The target is the ribonuclease VapC from Pseudomonadota, a member of a family of bacterial toxins that cleave RNA. The binder, a nanobody, sits on a site formed by helices and adjoining loops, where leucines lie among charged side chains.

Target sequence: MIAVDTNILVRCLTLDDPAHVPAAKALLAHGDGVFVAKTVLLELEWVLRAAYKLSQPTIQSALEKLLGLPNLSVENPNHVAQALDGYSRGLDFADALHLAASPADEGLFSFDARFVSVAAAAGHLVRLAGSVPAAPGA

Starting nanobody: QVKLEESGGGLVQAGGSLRLSCAASGSTDDVQVMGWFRQAPGKEREFVADINTIIGTTYYADSVKGRFTIYRDNYKNTVYLQMNSLKPEDTAVYYCNAQVALEVDDYWGQGTQVTVSS

A model of the two together, with the target as the first chain:
């Protein structure tokens, strides 16, 4: 099983570098499997949004098609699936992935009130920092 | 599972114009790049022009830049190559090419002959 970095995935998704696209596609089709780390997915979404100016629905579709490849394995696939669901519901992808990777017992804390609100609407607990009440007894 | 059908080739005098068309059918929602290659007798297939719908760019080979224009009709999944100021060295079979994100193999048309006489 091989692993690929963000730039390999960018070439396969955007097709914007004819000199490198054939080699990138060949790696992604590796018959013994291809691994993608969560940190690579995190960077990939950012590159597509920030450098390529792609819309959220376009990026969502690209990530779903990538993760649907039969030879591809992703780090913590349950976290990634939850992150994509949160992303579809209005969370920033980084926020959704952080939330999915966080322990559920006391929740993830954030200063971002929008993150708290959107997460709650999607059924996930994110707590606003700086207004946390006194903790109850152990 | 993309099928490409070229049309618009033919015989034209040097300095003339032709417009090639390539219609894509089948599973076309994922086609991101459409373009043209050409092959003259005894030569390797060479890139001519393409259009990338994801990043909104066009690319041209130096030999055709300023003379050829590529554009796409997204409703019909059709790409056009407007060829102006044609030269005898533009004589070739022109092949439509389509690329799908995450797919290793490109899709190719059967080709259309362009012949430029002096």
């Amino acid at each position: 099983m091989i692993a690929v970095d963000t730039n390999i995935l960018v070439r396969c998704l955007t097709l914007d570098d004819p000199a490198h696209v054939p080699a990138a596609k060949a790696l992604l089709a590796h018959g013994d499997g291809v691994f993608v780390a969560k940190t690579v997915l995190l960077e990939l979404e950012w590159v597509l949004r920030a450098a390529y100016k792609l819309s959220q629905p376009t990026i969502q579709s690209a990530l779903e098609k990538l993760l649907g490849l039969p030879n591809l394995s992703v780090e913590n696939p349950n976290h990634v699936a939850q992150a994509l669901d949160g992303y579809s519901r209005g969370l920033d992808f980084a926020d959704a992935l952080h939330l999915a990777a966080s322990p559920a017992d006391e929740g993830l804390f954030s200063f971002d009130a929008r993150f708290v609100s959107v997460a709650a609407a999607a059924g996930h607990l994110v707590r606003l920092a700086g207004s946390v009440p006194a903790a109850p007894g152990a | 599972q993309v099928k490409l059908e070229e049309s618009g080739g033919g015989l034209v005098q040097a300095g003339g114009s032709l417009r090639l068309s390539c219609a894509a059918s089948g599973s076309t929602d994922d086609v991101q790049v459409m373009g043209w290659f050409r092959q003259a007798p005894g030569k390797e297939r060479e890139f001519v022009a393409d259009i990338n719908t994801i990043i909104g760019t066009t690319y041209y080979a130096d030999s055709v830049k300023g003379r050829f224009t590529i554009y796409r009709d997204n409703y019909k999944n059709t790409v056009y190559l407007q060829m102006n100021s044609l030269k005898p060295e533009d004589t070739a079979v022109y092949y439509c090419n389509a690329q799908v994100a995450l797919e290793v193999d490109d899709y190719w048309g059967q080709g259309t002959q362009v012949t430029v006489s002096s």

At the outset, the binder's CDR1 loop meets target Leu15 and Lys65, CDR2 meets target Thr14, Asp16, Tyr52 and Leu54, and CDR3 meets target Cys12, Leu13, Lys25, Lys65 and Leu66. All structures and binding outcomes here are computed predictions, not assay measurements. Each round makes one replacement in the incumbent, the best design so far.

## Round 1: Val100 to Tyr

Binder Val100 hydrogen-bonds through its backbone to target Lys25, so what happens when it becomes Tyr? The replacement is predicted to be neutral, and Val stays. Tyr only grazes target Leu15 and Lys25, and its ring apparently finds little to hold.

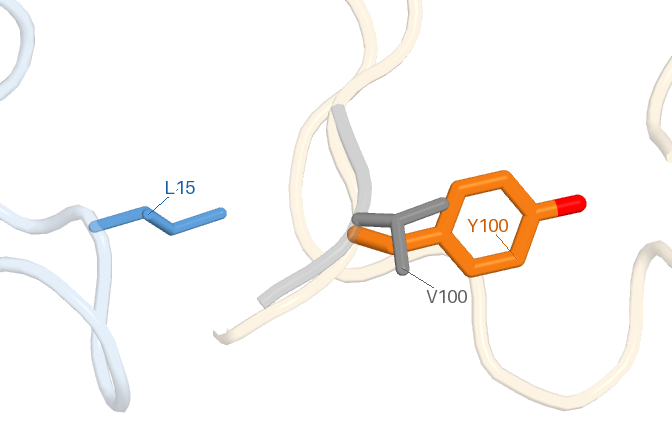
Val100 to Tyr near target Leu15, with the old side chain gray, the new one orange and the target blue. These views use one predicted model apiece and draw its polar contacts as dashes; the description keeps to bonds found in a majority of the models.

## Round 2: Val100 to Leu

How does Leu fare in place of binder Val100, whose backbone bonds to target Lys25? It ties with the incumbent in silico and is set aside. The bond persists, as might be expected of a main-chain contact.

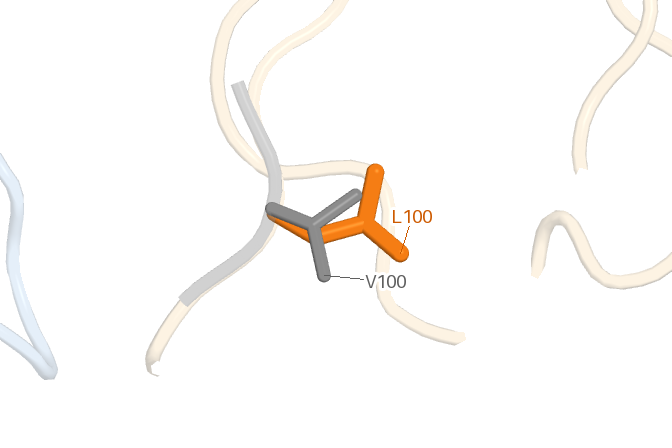
Val100 to Leu, with no target residue close enough to draw.

## Round 3: Tyr59 to Arg

Binder Tyr59 brushes target Asp16; what does Arg do there? It brings a predicted gain and joins the incumbent. Arg rests against target Pro18, while binder Asp30 adds packing against target Lys65. The long, flexible side chain may reach a surface that the rigid ring misses.

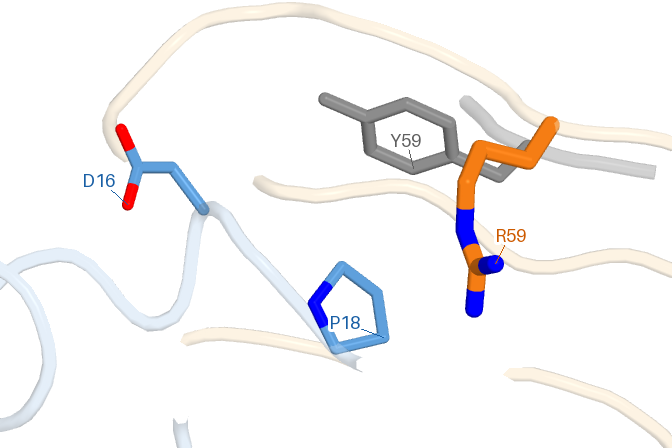
Tyr59 to Arg, with target Asp16 and Pro18.

## Round 4: Val104 to Asp

What if binder Val104, which lies against target Lys25, becomes Asp? The predicted loss is large, and Val stays. Asp only skims target Lys25 and Ala29. Lysine has a hydrocarbon stem as well as a charged tip, and a short acid may suit that stem poorly.

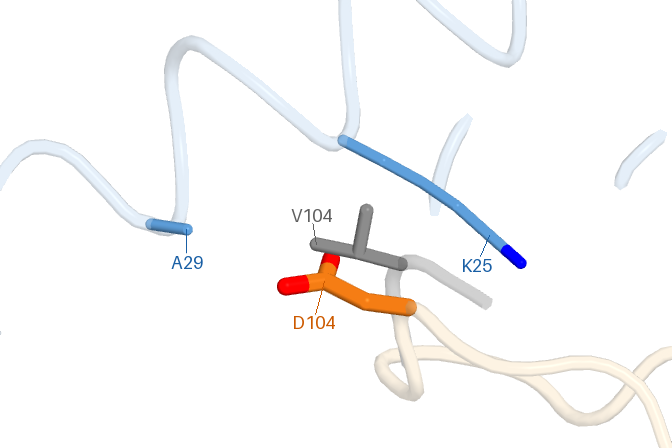
Val104 to Asp, with target Lys25 and Ala29.

## Round 5: Val104 to Glu

And if binder Val104, still against target Lys25, becomes Glu? This is predicted to be neutral and is not kept. Glu makes only faint contact with target Lys25, Ala26 and Ala29. Charge alone therefore cannot explain the Asp result; the extra length may let the acid stay in water.

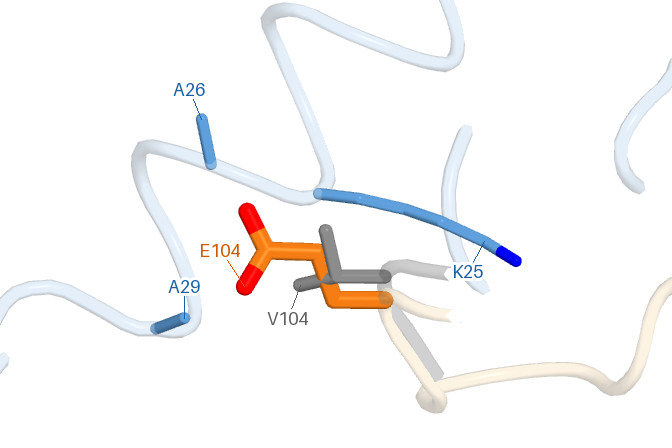
Val104 to Glu, with target Lys25, Ala26 and Ala29.

## Round 6: Ile54 to Leu

Binder Ile54 touches target Thr14 and the target's own Leu54; does changing it to Leu matter? The variant outperforms the incumbent in silico and takes its place. Its partners are unchanged, so the contacts do not explain the gain, though moving the branch point may ease the fit.

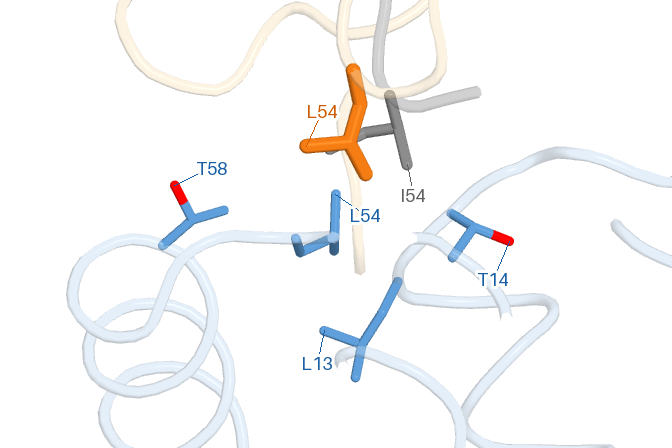
Binder Ile54 to Leu, with target Leu13, Thr14, Leu54 and Thr58.

## Round 7: Val104 to Tyr

What comes of replacing binder Val104, beside target Lys25, with Tyr? The prediction hardly moves, and Val remains. Tyr spreads across target Lys25, Ala26 and Ala29, a reminder that broader contact need not mean stronger predicted binding.

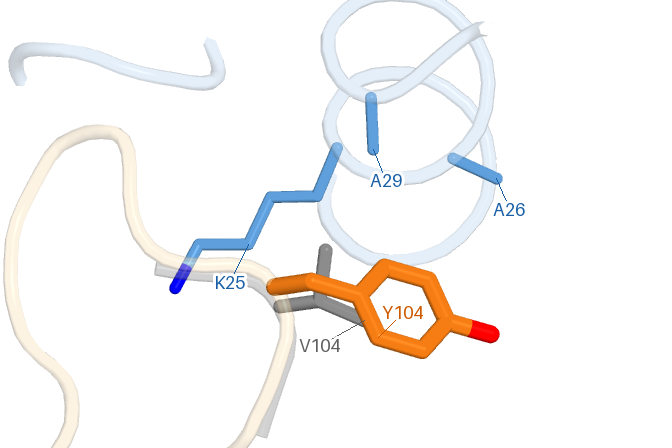
Val104 to Tyr, with target Lys25, Ala26 and Ala29.

## Round 8: Asn52 to Phe

Binder Asn52 hydrogen-bonds to the backbone of target Thr14 and Leu15; how does Phe compare? It is predicted to be strongly deleterious and is dropped. The binder can no longer be placed reliably, so new contacts are unknown. Phe's side chain cannot make those bonds and may also crowd the loop.

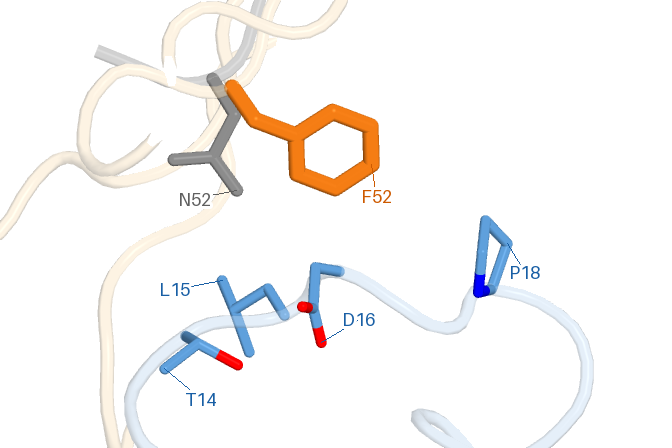
Asn52 to Phe, with target Thr14, Leu15, Asp16 and Pro18.

## Round 9: Leu102 to Pro

Binder Leu102 nestles among target Cys12, Leu13, Lys65 and Leu66, bonding backbone to backbone with Cys12. What does Pro do here? It underperforms in silico, so Leu stays.

Pro contacts target Leu13, Lys65, Leu66 and Leu69, but the Cys12 bond disappears, plausibly because proline lacks an amide hydrogen. The loop seems to shift: binder Val100 and Glu103 lose their bonds to target Lys25, binder Gln99 gains one, and binder Gln99 and Ala101 settle against target Leu15.

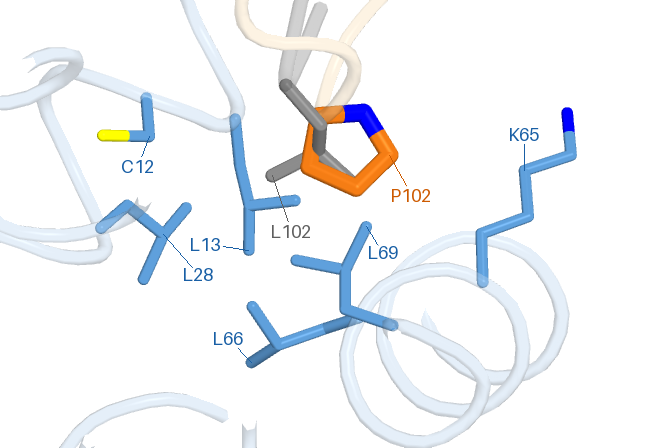
Leu102 to Pro, with target Cys12, Leu13, Leu28, Lys65, Leu66 and Leu69.

## Round 10: Val104 to Asp

Now that the binder carries Leu54, how does Asp fare in place of its Val104, against target Lys25? The result is again a predicted loss, though a smaller one, and Val stays. Asp merely brushes target Lys25, Ala26 and Ala29, and may again hold its charge too near nonpolar surface.

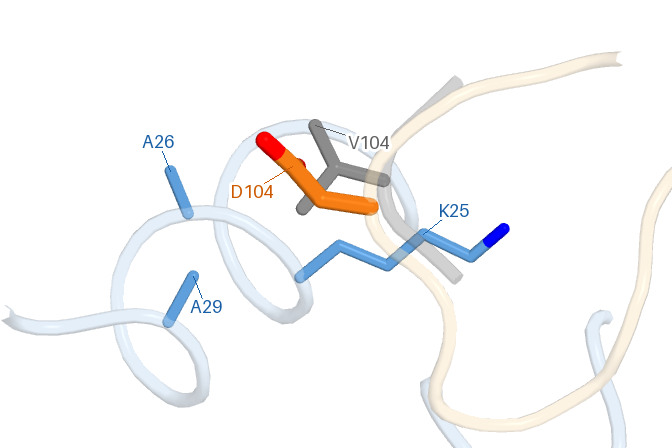
Val104 to Asp, with target Lys25, Ala26 and Ala29.

## Round 11: Leu54 to Gly

What follows when binder Leu54, resting on target Thr14 and Leu54, becomes Gly? The replacement is predicted to be deleterious and is discarded. Only a glancing contact with target Leu54 survives, suggesting that this patch needs nonpolar bulk.

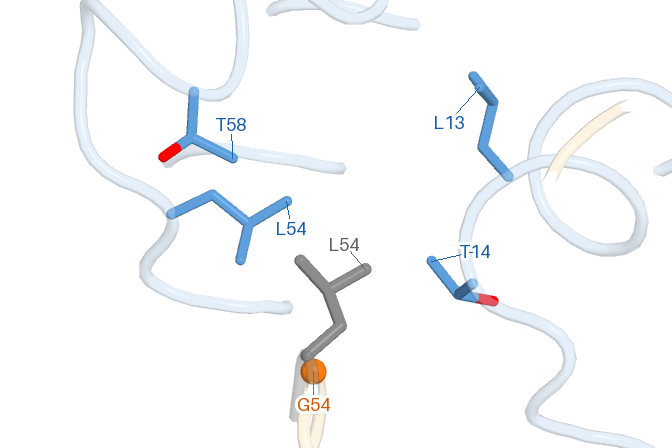
Binder Leu54 to Gly, with target Leu13, Thr14, Leu54 and Thr58.

## Round 12: Ile55 to Val

Binder Ile55 leans on target Asp16 and Tyr52; what is the effect of shortening it to Val? Neither gain nor loss is predicted, and Ile remains. Val keeps both partners, so the extra carbon appears dispensable.

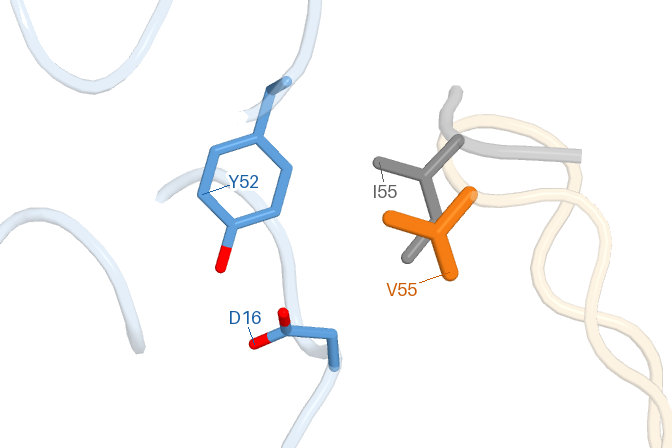
Ile55 to Val, with target Asp16 and Tyr52.

## Round 13: Asn52 to Gly

How does the design respond when binder Asn52, bonded to the backbone of target Thr14 and Leu15, becomes Gly? It underperforms by a wide margin in silico, and Asn stays. Gly has no lasting target contact, and binder Ile55 parts from target Asp16. Since Gly adds no bulk, the missing bonds are a likelier cause than crowding.

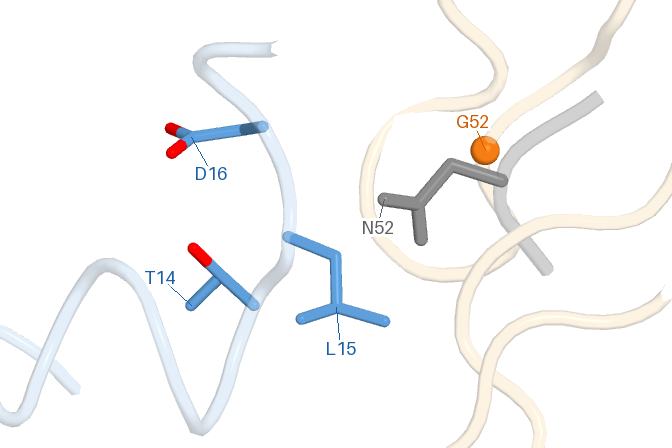
Asn52 to Gly, with target Thr14, Leu15 and Asp16.

## Round 14: Thr57 to Ser

Binder Thr57 makes no consistent contact with the target; does Ser change anything? It is predicted to be neutral and is not adopted. Ser also stays clear of the target, which probably explains the indifference.

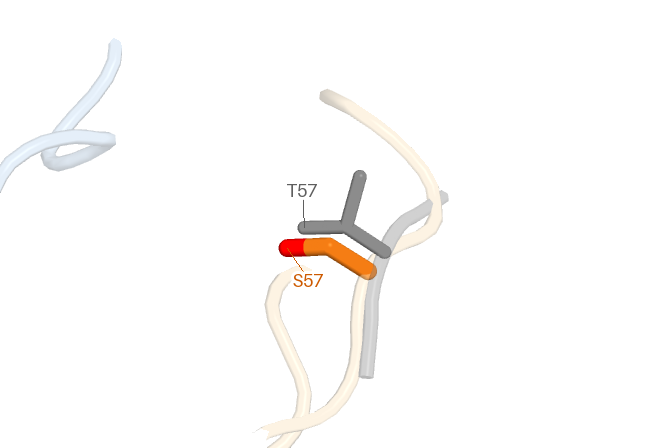
Thr57 to Ser, with no target residue near enough to show.

## Round 15: Gln32 to His

In the incumbent, binder Gln32 hydrogen-bonds to the backbone of target Leu13. What happens with His? A predicted gain follows, and His is carried forward. It touches target Leu13 and Leu15 only lightly and lacks the bond, so the contacts leave this result unexplained.

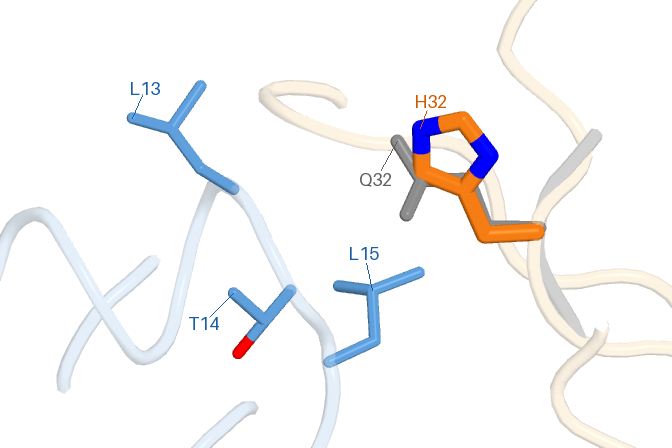
Gln32 to His, with target Leu13, Thr14 and Leu15.

## Round 16: Asn52 to Gln

Binder Asn52 holds the backbone of target Thr14 and Leu15; what about Gln, the same amide on a longer arm? A large loss is predicted, and Asn is retained.

Gln keeps the bond to target Thr14 and lies against Asp16, but loses the Leu15 bond. Binder Leu54 leaves target Leu54, and binder Ile55 leaves target Asp16 and Tyr52. Meanwhile binder His32 gains a bond to the target's Leu13 backbone and packing with Thr14 and Leu15. The longer arm probably pushes CDR2 out of position, at a cost these additions do not repay.

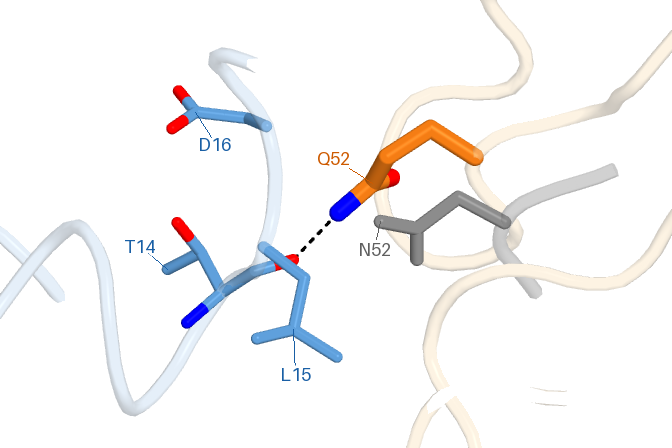
Asn52 to Gln, with target Thr14, Leu15 and Asp16.

## Round 17: Val100 to Asp

What does Asp do in place of binder Val100, whose backbone bonds to target Lys25? It is predicted to be deleterious, so Val stays. Asp keeps the bond and adds a salt bridge to target Lys65, so the contacts do not account for the loss. Given that Tyr and Leu are tolerated, stripping water from a charge here may cost more than the bridge returns.

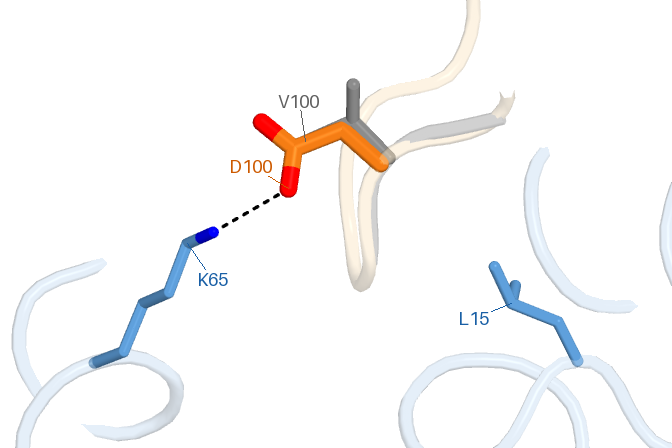
Val100 to Asp, with target Leu15 and Lys65.

## Round 18: Arg59 to Val

Binder Arg59 lies against target Pro18; how does Val perform? It underperforms in silico, and the incumbent keeps Arg. Val makes no sustained target contact, presumably being too short to reach.

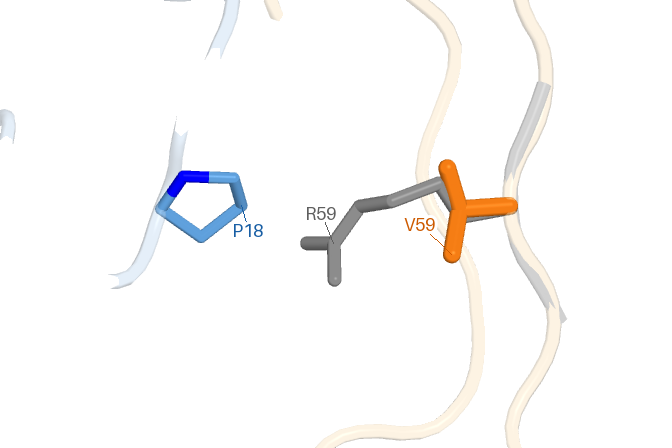
Arg59 to Val, with target Pro18.

## What the target wants

The best design carries Gln32 to His, Ile54 to Leu and Tyr59 to Arg. It far outperforms the start in silico, and its interface is predicted with confidence.

Final nanobody: QVKLEESGGGLVQAGGSLRLSCAASGSTDDVHVMGWFRQAPGKEREFVADINTLIGTTRYADSVKGRFTIYRDNYKNTVYLQMNSLKPEDTAVYYCNAQVALEVDDYWGQGTQVTVSS

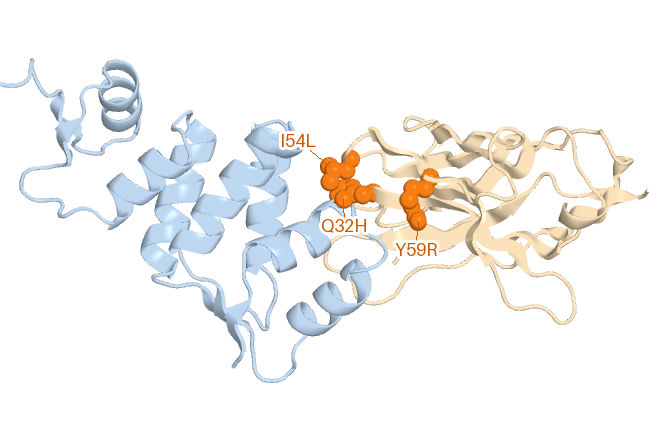
The final complex, with the target pale blue, the binder pale orange and the side chains that differ from the start as orange spheres.

The predictions favor a binder that hydrogen-bonds to the target's backbone and surrounds those bonds with nonpolar packing. Binder Asn52 bonds to target Thr14 and Leu15, and binder Leu102 bonds to target Cys12 while nestling among leucines. Binder Asp30 forms a salt bridge with target Lys65, and binder Val33, Ala101 and Glu103 add contacts, though these positions are untested.

Elsewhere on the binder, the predictions prefer Leu at 54, the reach of Arg at 59 and, for unclear reasons, His at 32. They accept Ile or Val at 55, uncharged Val, Leu or Tyr at 100, and Val, Tyr or Glu at 104. They argue against Asp at 100 or 104, Pro at 102, Gly at 54 and Val at 59, and most consistently against replacing Asn52, even with its close relative Gln.